The target is a DUF7344 domain-containing protein from an unclassified Haladaptatus.

Target sequence: MPNSDNYHAPTLALGTAFELLANPMRRQVIYYLRESGQDVASVDELVECVHAETSVVNAPERARVGLVHRHLPKLADHGVIEFDSRSETVRYRDGHRLGAVVAFAAEHER

Starting binder sequence: MSEELAKAFAKFLSGVSGRSEESFREVVEMLEELGLSPEEILELFRSSGENYARRYREYLSLRQ

This is the structural model for those sequences.
Amino acid sequence: MPNSDNYHAPTLALGTAFELLANPMRRQVIYYLRESGQDVASVDELVECVHAETSVVNAPERARVGLVHRHLPKLADHGVIEFDSRSETVRYRDGHRLGAVVAFAAEHER
Amino acid sequence: MSEELAKAFAKFLSGVSGRSEESFREVVEMLEELGLSPEEILELFRSSGENYARRYREYLSLRQ
Repeated sequence: MPNSDNYHAPTLALGTAFELLANPMRRQVIYYLRESGQDVASVDELVECVHAETSVVNAPERARVGLVHRHLPKLADHGVIEFDSRSETVRYRDGHRLGAVVAFAAEHER
Repeated sequence: MSEELAKAFAKFLSGVSGRSEESFREVVEMLEELGLSPEEILELFRSSGENYARRYREYLSLRQ
């Protein structure tokens, strides 16, 4: 029985998980990344997703500013994503504790 | 239970969910999946201003 004990990676602090998911733009980013099946998503994809799914702004440029300068860096600082600002690409990091919070949020707002 | 956790939890819930019976059970299930003990869940409800604490005590008594 070689089965590894698959303890999930160390998890985000619980308060941080709630804080990160309190913002609708950050929630939409995470929903998209978890559902897309892609290893890497572009910032352009995320801007389109957030603009379409939130009431934050009518203009994609405002969504882009918020994502690039505030939300993506915040998610990256806490290890939820990898954000490469030079190539404008994002990779989702496995967040097992975050997953339970995301599942709850997705069910209640969509 | 830290004040910061309670504030973050309350803010998250206010942004996501309505206050329905289905929400209560799903909130509890989420917190259990996150590994919180019954004592931690009860304290979180009290500290965050959610009025789920009495319902949670009833929930626990009905399970066991």

Every structure and outcome here is a computed prediction, and none has been confirmed by experiment.

## Positions 16 and 31

Are Val16Ala and Leu31Tyr worth making in the binder? Probably not; binding is predicted to fall sharply. In the starting design, Val16 rests against the target's Arg27 and Ala105, while Leu31 only grazes its Phe18. The mutant cannot be placed reliably on the target. Alanine may leave a gap, or tyrosine may crowd its neighbors, but the effects cannot be separated. The starting sequence remains the working design.

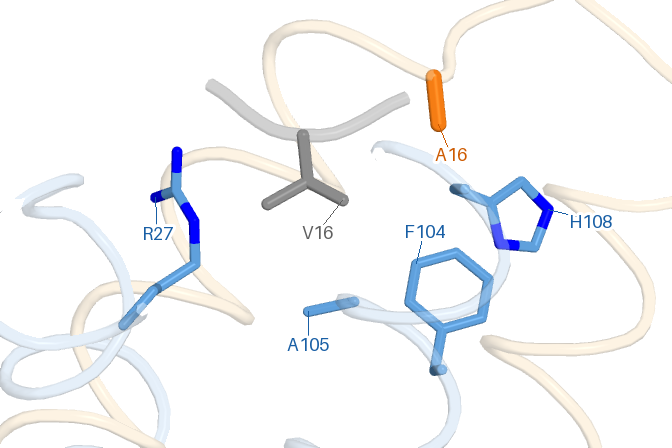
Val16Ala, laid onto the earlier pose near the target's Arg27, Phe104, Ala105 and His108, with the old side chain gray, the new one orange and target residues blue. The close-ups each come from a single predicted structure, whose polar contacts are dashed; the text counts only contacts that most of the models share.

## Positions 11 and 26

Do Lys11Met and Glu26Lys affect how the binder holds the target? They seem to: predicted binding weakens. Lys26 replaces a like-charge encounter with the target's Glu107 by a salt bridge, but gives up the glutamate's hydrogen bond to target His108. Met11 also makes less contact with target Ala22 than lysine does. These losses may outweigh the better charge match, and neither mutation is kept.

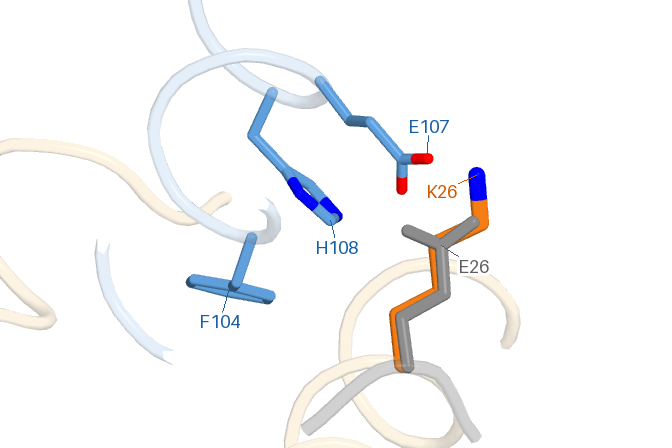
Glu26Lys beside the target's Phe104, Glu107 and His108.

## Positions 5 and 31

Is binding better after Leu5Met and Leu31Phe, or not? It is predicted to be far worse. The binder's Leu5, in its first helix, lies against the target's Leu14 and Phe18, and the mutant has no dependable binding arrangement. Both replacements are hydrophobic, so shape probably matters here. This is also the second mutant to suffer with an aromatic ring at 31, though neither isolates it. Both leucines stay.

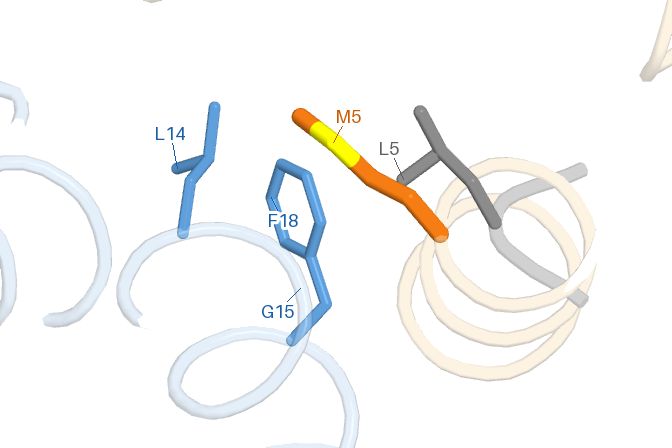
Leu5Met near the target's Leu14, Gly15 and Phe18.

## Positions 26 and 27

What happens to affinity when Glu26Arg and Val27Leu enter the binder's second helix? Predicted affinity rises. Arg26 forms a salt bridge with the target's Glu107 and still lies against its Phe104 and His108. Leu27, like the valine it replaces, touches Phe104. Elsewhere, binder Ser23 gains a hydrogen bond to His108, while binder Leu13 loses Phe104 and the backbone of binder Gly15 loses its bond to target Arg27.

Lysine makes the same salt bridge in a weaker mutant, so charge alone is an incomplete explanation. Arginine's broad, flat tip or leucine's extra reach may help. Both mutations enter the working design.

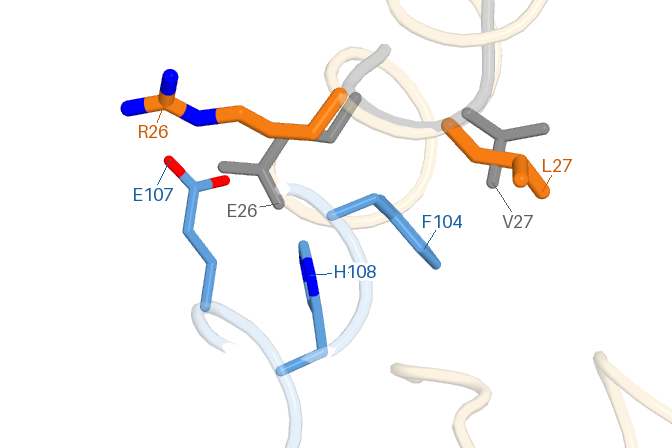
Glu26Arg and Val27Leu with the target's Phe104, Glu107 and His108.

## Positions 5 and 36

Do Leu5Ser and Leu36Ile improve binding, or are they a liability? They are predicted to be a serious liability. Both binder leucines touch the target's Leu14, with Leu36 reaching it from a loop, and without them the modelled complex becomes uncertain. Small, polar serine probably covers this oily patch poorly, although isoleucine's different branching could contribute. The pair is dropped.

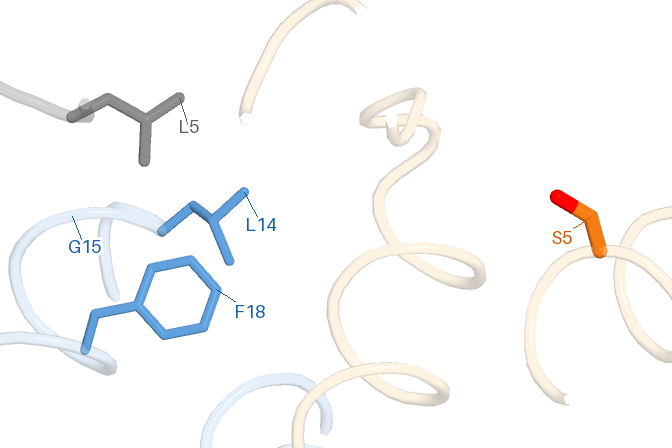
Leu5Ser, laid onto the earlier pose near the target's Leu14, Gly15 and Phe18.

## Positions 8 and 23

Would Ala8Val and Ser23Leu be worthwhile? Probably not; a large loss of binding is predicted. The binder's Ala8 sits against the target's Gly15 and Glu19, and its Ser23 hydrogen-bonds to target His108. No trustworthy placement emerges for the mutant. Valine branches close to the backbone and may fit awkwardly, while leucine may be too bulky for serine's place. The working design is unchanged.

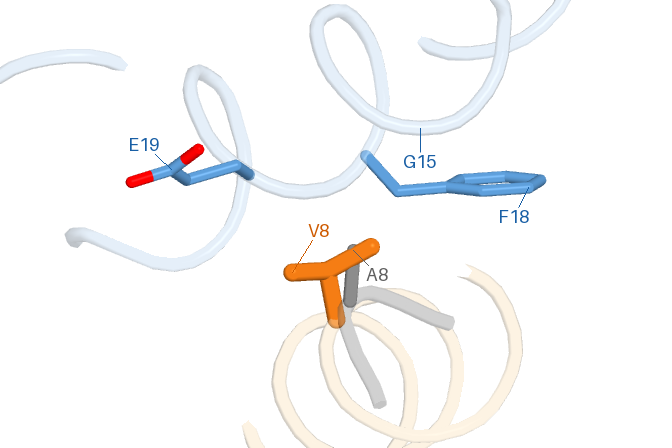
Ala8Val, laid onto the earlier pose near the target's Gly15, Phe18 and Glu19.

## Positions 8, 15 and 16

Do Ala8Asn, Gly15Ser and Val16Met, all in the binder's first helix, make a difference? They seem to: predicted binding improves. Asn8 keeps alanine's contacts and adds a hydrogen bond to the backbone of the target's Gly15. Ser15 touches target Ala22 and hydrogen-bonds to target Arg27, which the glycine only brushes. Met16 stays against Arg27 and Ala105, and trades target Phe104 for His108.

Nearby, the backbone of binder Gly18 gains a hydrogen bond to His108, while binder Lys11 and Glu33 loosen from target Ala22 and Ala100, respectively. Well-placed polar groups and methionine's length plausibly suit this partly polar surface, though no single mutation can claim the gain. All three are carried forward.

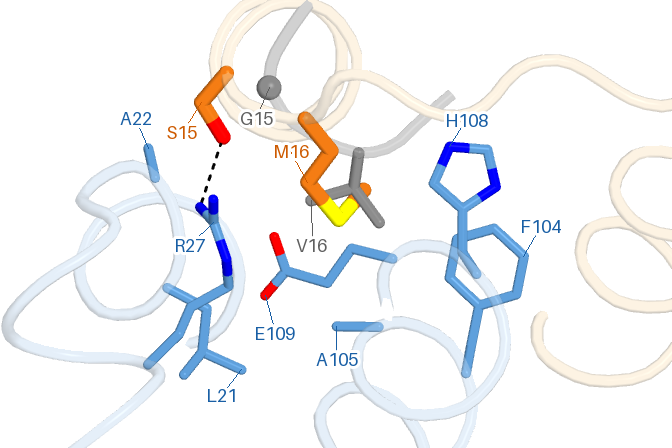
Val16Met and Gly15Ser among the target's Leu21, Ala22, Arg27, Phe104, Ala105, His108 and Glu109.

## Positions 23 and 30

Does the binder hold on better with Ser23Ile and Met30Val? No, the prediction is much worse. Ile23 touches the target's Phe104 and His108 but cannot make serine's hydrogen bond. Val30 keeps target Ala100 and Phe104 but falls short of Val101, which methionine reaches. Lost reach may matter, and both new residues also branch near the backbone, a shape that helices accommodate less readily. Neither is adopted.

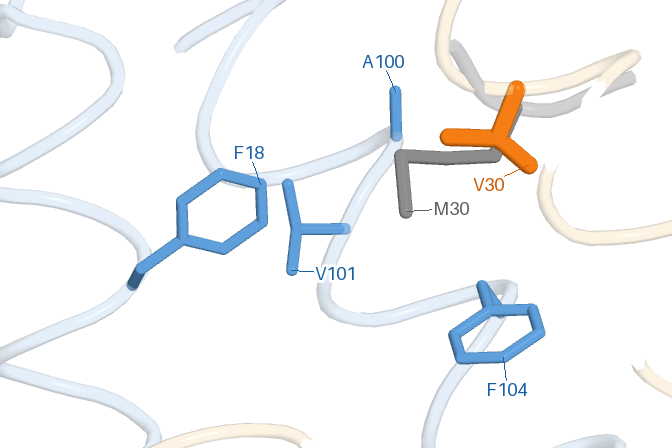
Met30Val facing the target's Phe18, Ala100, Val101 and Phe104.

## Positions 12 and 33

How does affinity respond to Phe12Ala and Glu33Ser? Predicted affinity falls steeply. The binder's Phe12 nestles among the target's Phe18, Leu21, Val101, Phe104 and Ala105, whereas Ala12 reaches only Phe18 and Ala22. Ser33 loses the glutamate's contact with target His96. Binder residues 8, 11 and 15 pick up contacts, evidently without making up the difference. Emptying the hydrophobic pocket is the likelier cause, and both mutations are discarded.

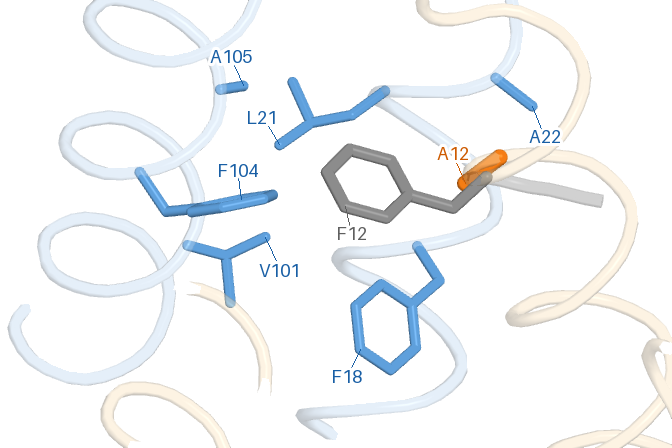
Phe12Ala among the target's Phe18, Leu21, Ala22, Val101, Phe104 and Ala105.

## Positions 16 and 30

Are Met16Glu and Met30Val a help or a hindrance? They are a major hindrance to predicted binding. The binder's Met16 lies along the target's Arg27, Ala105 and His108, and the mutant finds no convincing position. Glutamate might seem a natural partner for Arg27, but partly burying a charge beside Ala105 could be costly. Met30Val, now present in two much weaker mutants, is equally suspect. Both methionines remain.

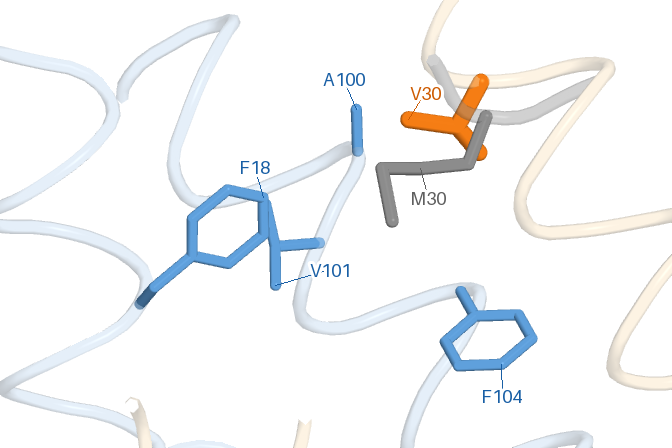
Met30Val, laid onto the earlier pose by the target's Phe18, Ala100, Val101 and Phe104.

## Positions 11 and 18

Is it worth introducing Lys11Arg and Gly18Ile? Probably, yes; a gain in binding is predicted. Arg11 only skims the target's Ala22, just as lysine does. In the loop after the binder's first helix, Ile18 exchanges glycine's backbone hydrogen bond to target His108 for side-chain contact with both His108 and Phe104. Covering these rings with a hydrophobic group is the more likely source of the gain, though it is not tested alone. Both mutations join the working design.

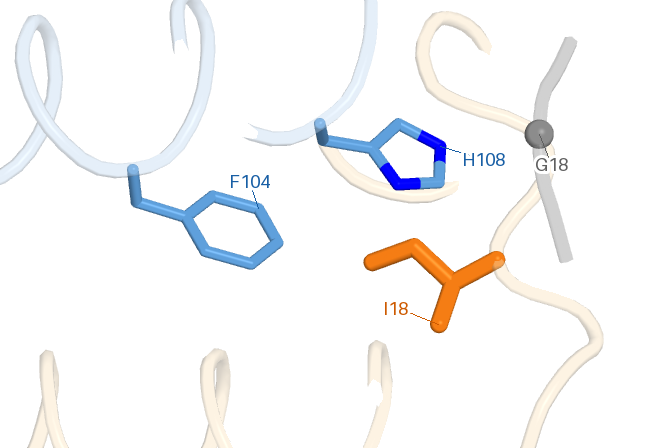
Gly18Ile by the target's Phe104 and His108, with the old binder laid onto the new pose.

## Positions 33 and 45

Do Glu33Gly and Phe45Tyr change how the binder binds? Apparently so: predicted binding weakens. Glycine removes only a faint contact with the target's Ala100, and position 45, in the binder's third helix, has no lasting target contact with either ring. The contacts do little to explain the loss, which may arise within the binder's own fold. The pair is set aside.

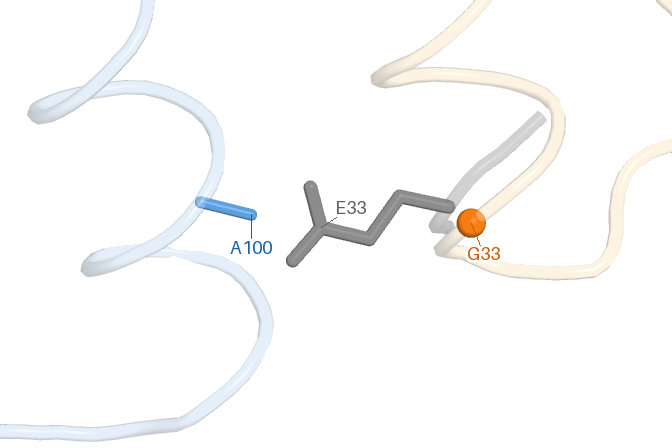
Glu33Gly near the target's Ala100.

## Positions 23 and 48

Is binding any better after Ser23Ala and Ser48Ala? No, it is predicted to be about the same. Ala23 gives up the hydrogen bond to the target's His108 and only lightly touches that residue and Phe104. Binder position 48 stays clear of the target. The bond therefore looks dispensable, and the earlier losses with leucine and isoleucine at 23 may reflect their bulk or their partner mutations. The working design keeps both serines.

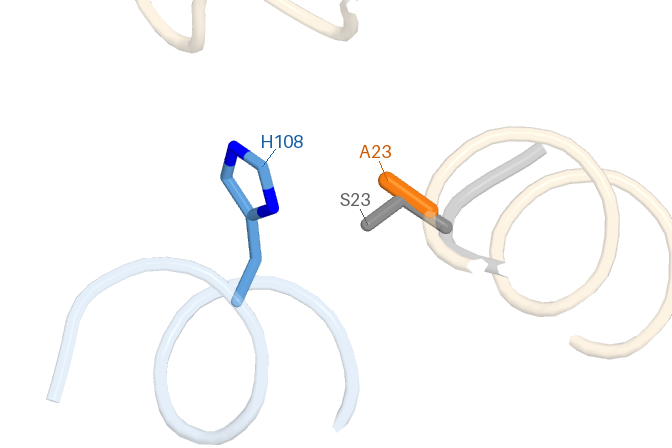
Ser23Ala beside the target's His108.

## Positions 12 and 16

What do Phe12His and Met16Arg do to affinity? Predicted affinity drops greatly, and the mutant's placement becomes unreliable. Histidine keeps a ring but brings polar atoms into the hydrophobic pocket that binder Phe12 fills. Met16 now lies along the target's Arg27, Ala105, His108 and Glu109, so arginine could meet repulsion from Arg27 despite the nearby glutamate. Either mismatch could be responsible, and neither mutation is retained.

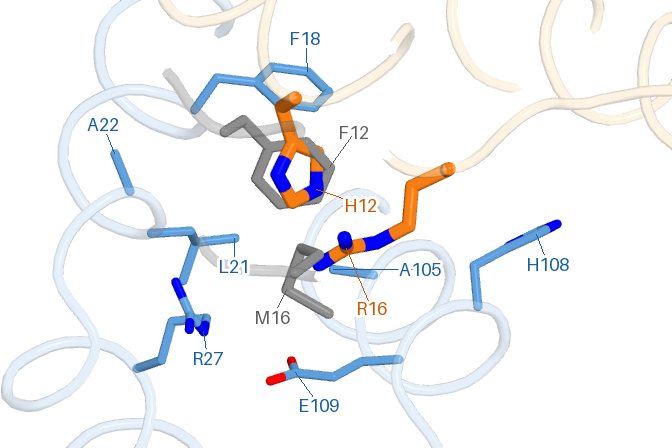
Phe12His and Met16Arg with the target's Phe18, Leu21, Ala22, Arg27, Ala105, His108 and Glu109.

## Positions 23, 29 and 33

Do Ser23Ala, Glu29Arg and Glu33Gly help or hurt? Neither; the predicted effect is roughly neutral. Ala23 again loses the bond to the target's His108, Gly33 loses the light touch on its Ala100, and binder position 29 makes no persistent contact before or after. Since glycine at 33 is tolerated here, Phe45Tyr becomes the stronger suspect for the earlier loss, unless this mutant's other changes compensate. None is carried forward.

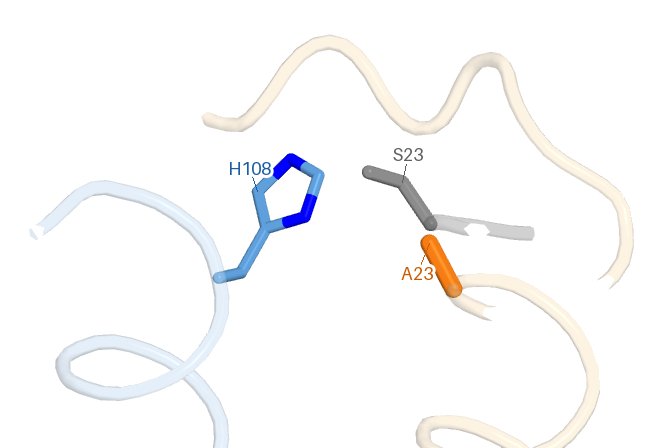
Ser23Ala next to the target's His108.

## Positions 47 and 62

Are Ser47Ala and Leu62Arg worth having? Not for binding; essentially no change is expected. They sit in the binder's third and fourth helices, and neither the old nor the new side chains engage the target steadily, which probably explains the indifference. The working design stays as it is.

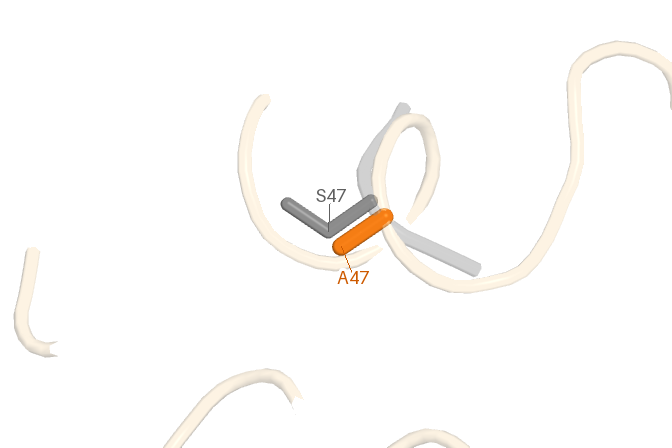
Ser47Ala, with no target residue close enough to be drawn.

## What the predictions favor

The best design carries Ala8Asn, Lys11Arg, Gly15Ser, Val16Met, Gly18Ile, Glu26Arg and Val27Leu. It is predicted to bind far better than the starting design, with a confidently modelled interface.

Final binder sequence: MSEELAKNFARFLSSMSIRSEESFRRLVEMLEELGLSPEEILELFRSSGENYARRYREYLSLRQ

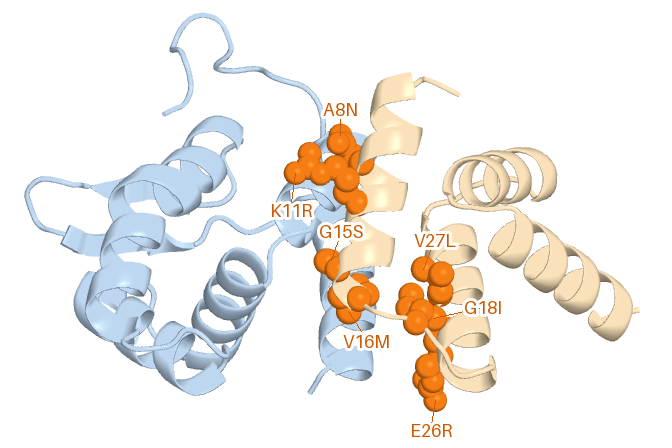
The whole final complex, with the target pale blue, the binder pale orange and side chains that differ from the start shown as orange spheres.

The predictions favor hydrophobic side chains from the binder's first two helices and adjoining loops, fitted to the target's helical surface. Binder Phe12 fills the pocket formed by target Phe18, Leu21, Val101, Phe104 and Ala105. Binder Leu5, Phe9, Leu34 and Leu36 cover the patch around target Leu14 and Phe18, while binder Ile18, Leu27 and Met30 gather around target Phe104. Position 16 appears to suit a long, uncharged side chain such as methionine.

Around this core, the favored polar groups have specific partners: binder Asn8 with the backbone of target Gly15, binder Ser15 with target Arg27, and binder Arg26 with target Glu107. Binder position 23 does about equally well with serine or alanine.

Because the mutations come in groups, the warnings are provisional. The predictions argue against shrinking Phe12 or making it polar, replacing Leu5, shortening Met30, or putting alanine or a charge at 16. They also disfavor bulk at 23, valine at 8 and aromatic rings at 31. Changes away from the interface show no predicted benefit.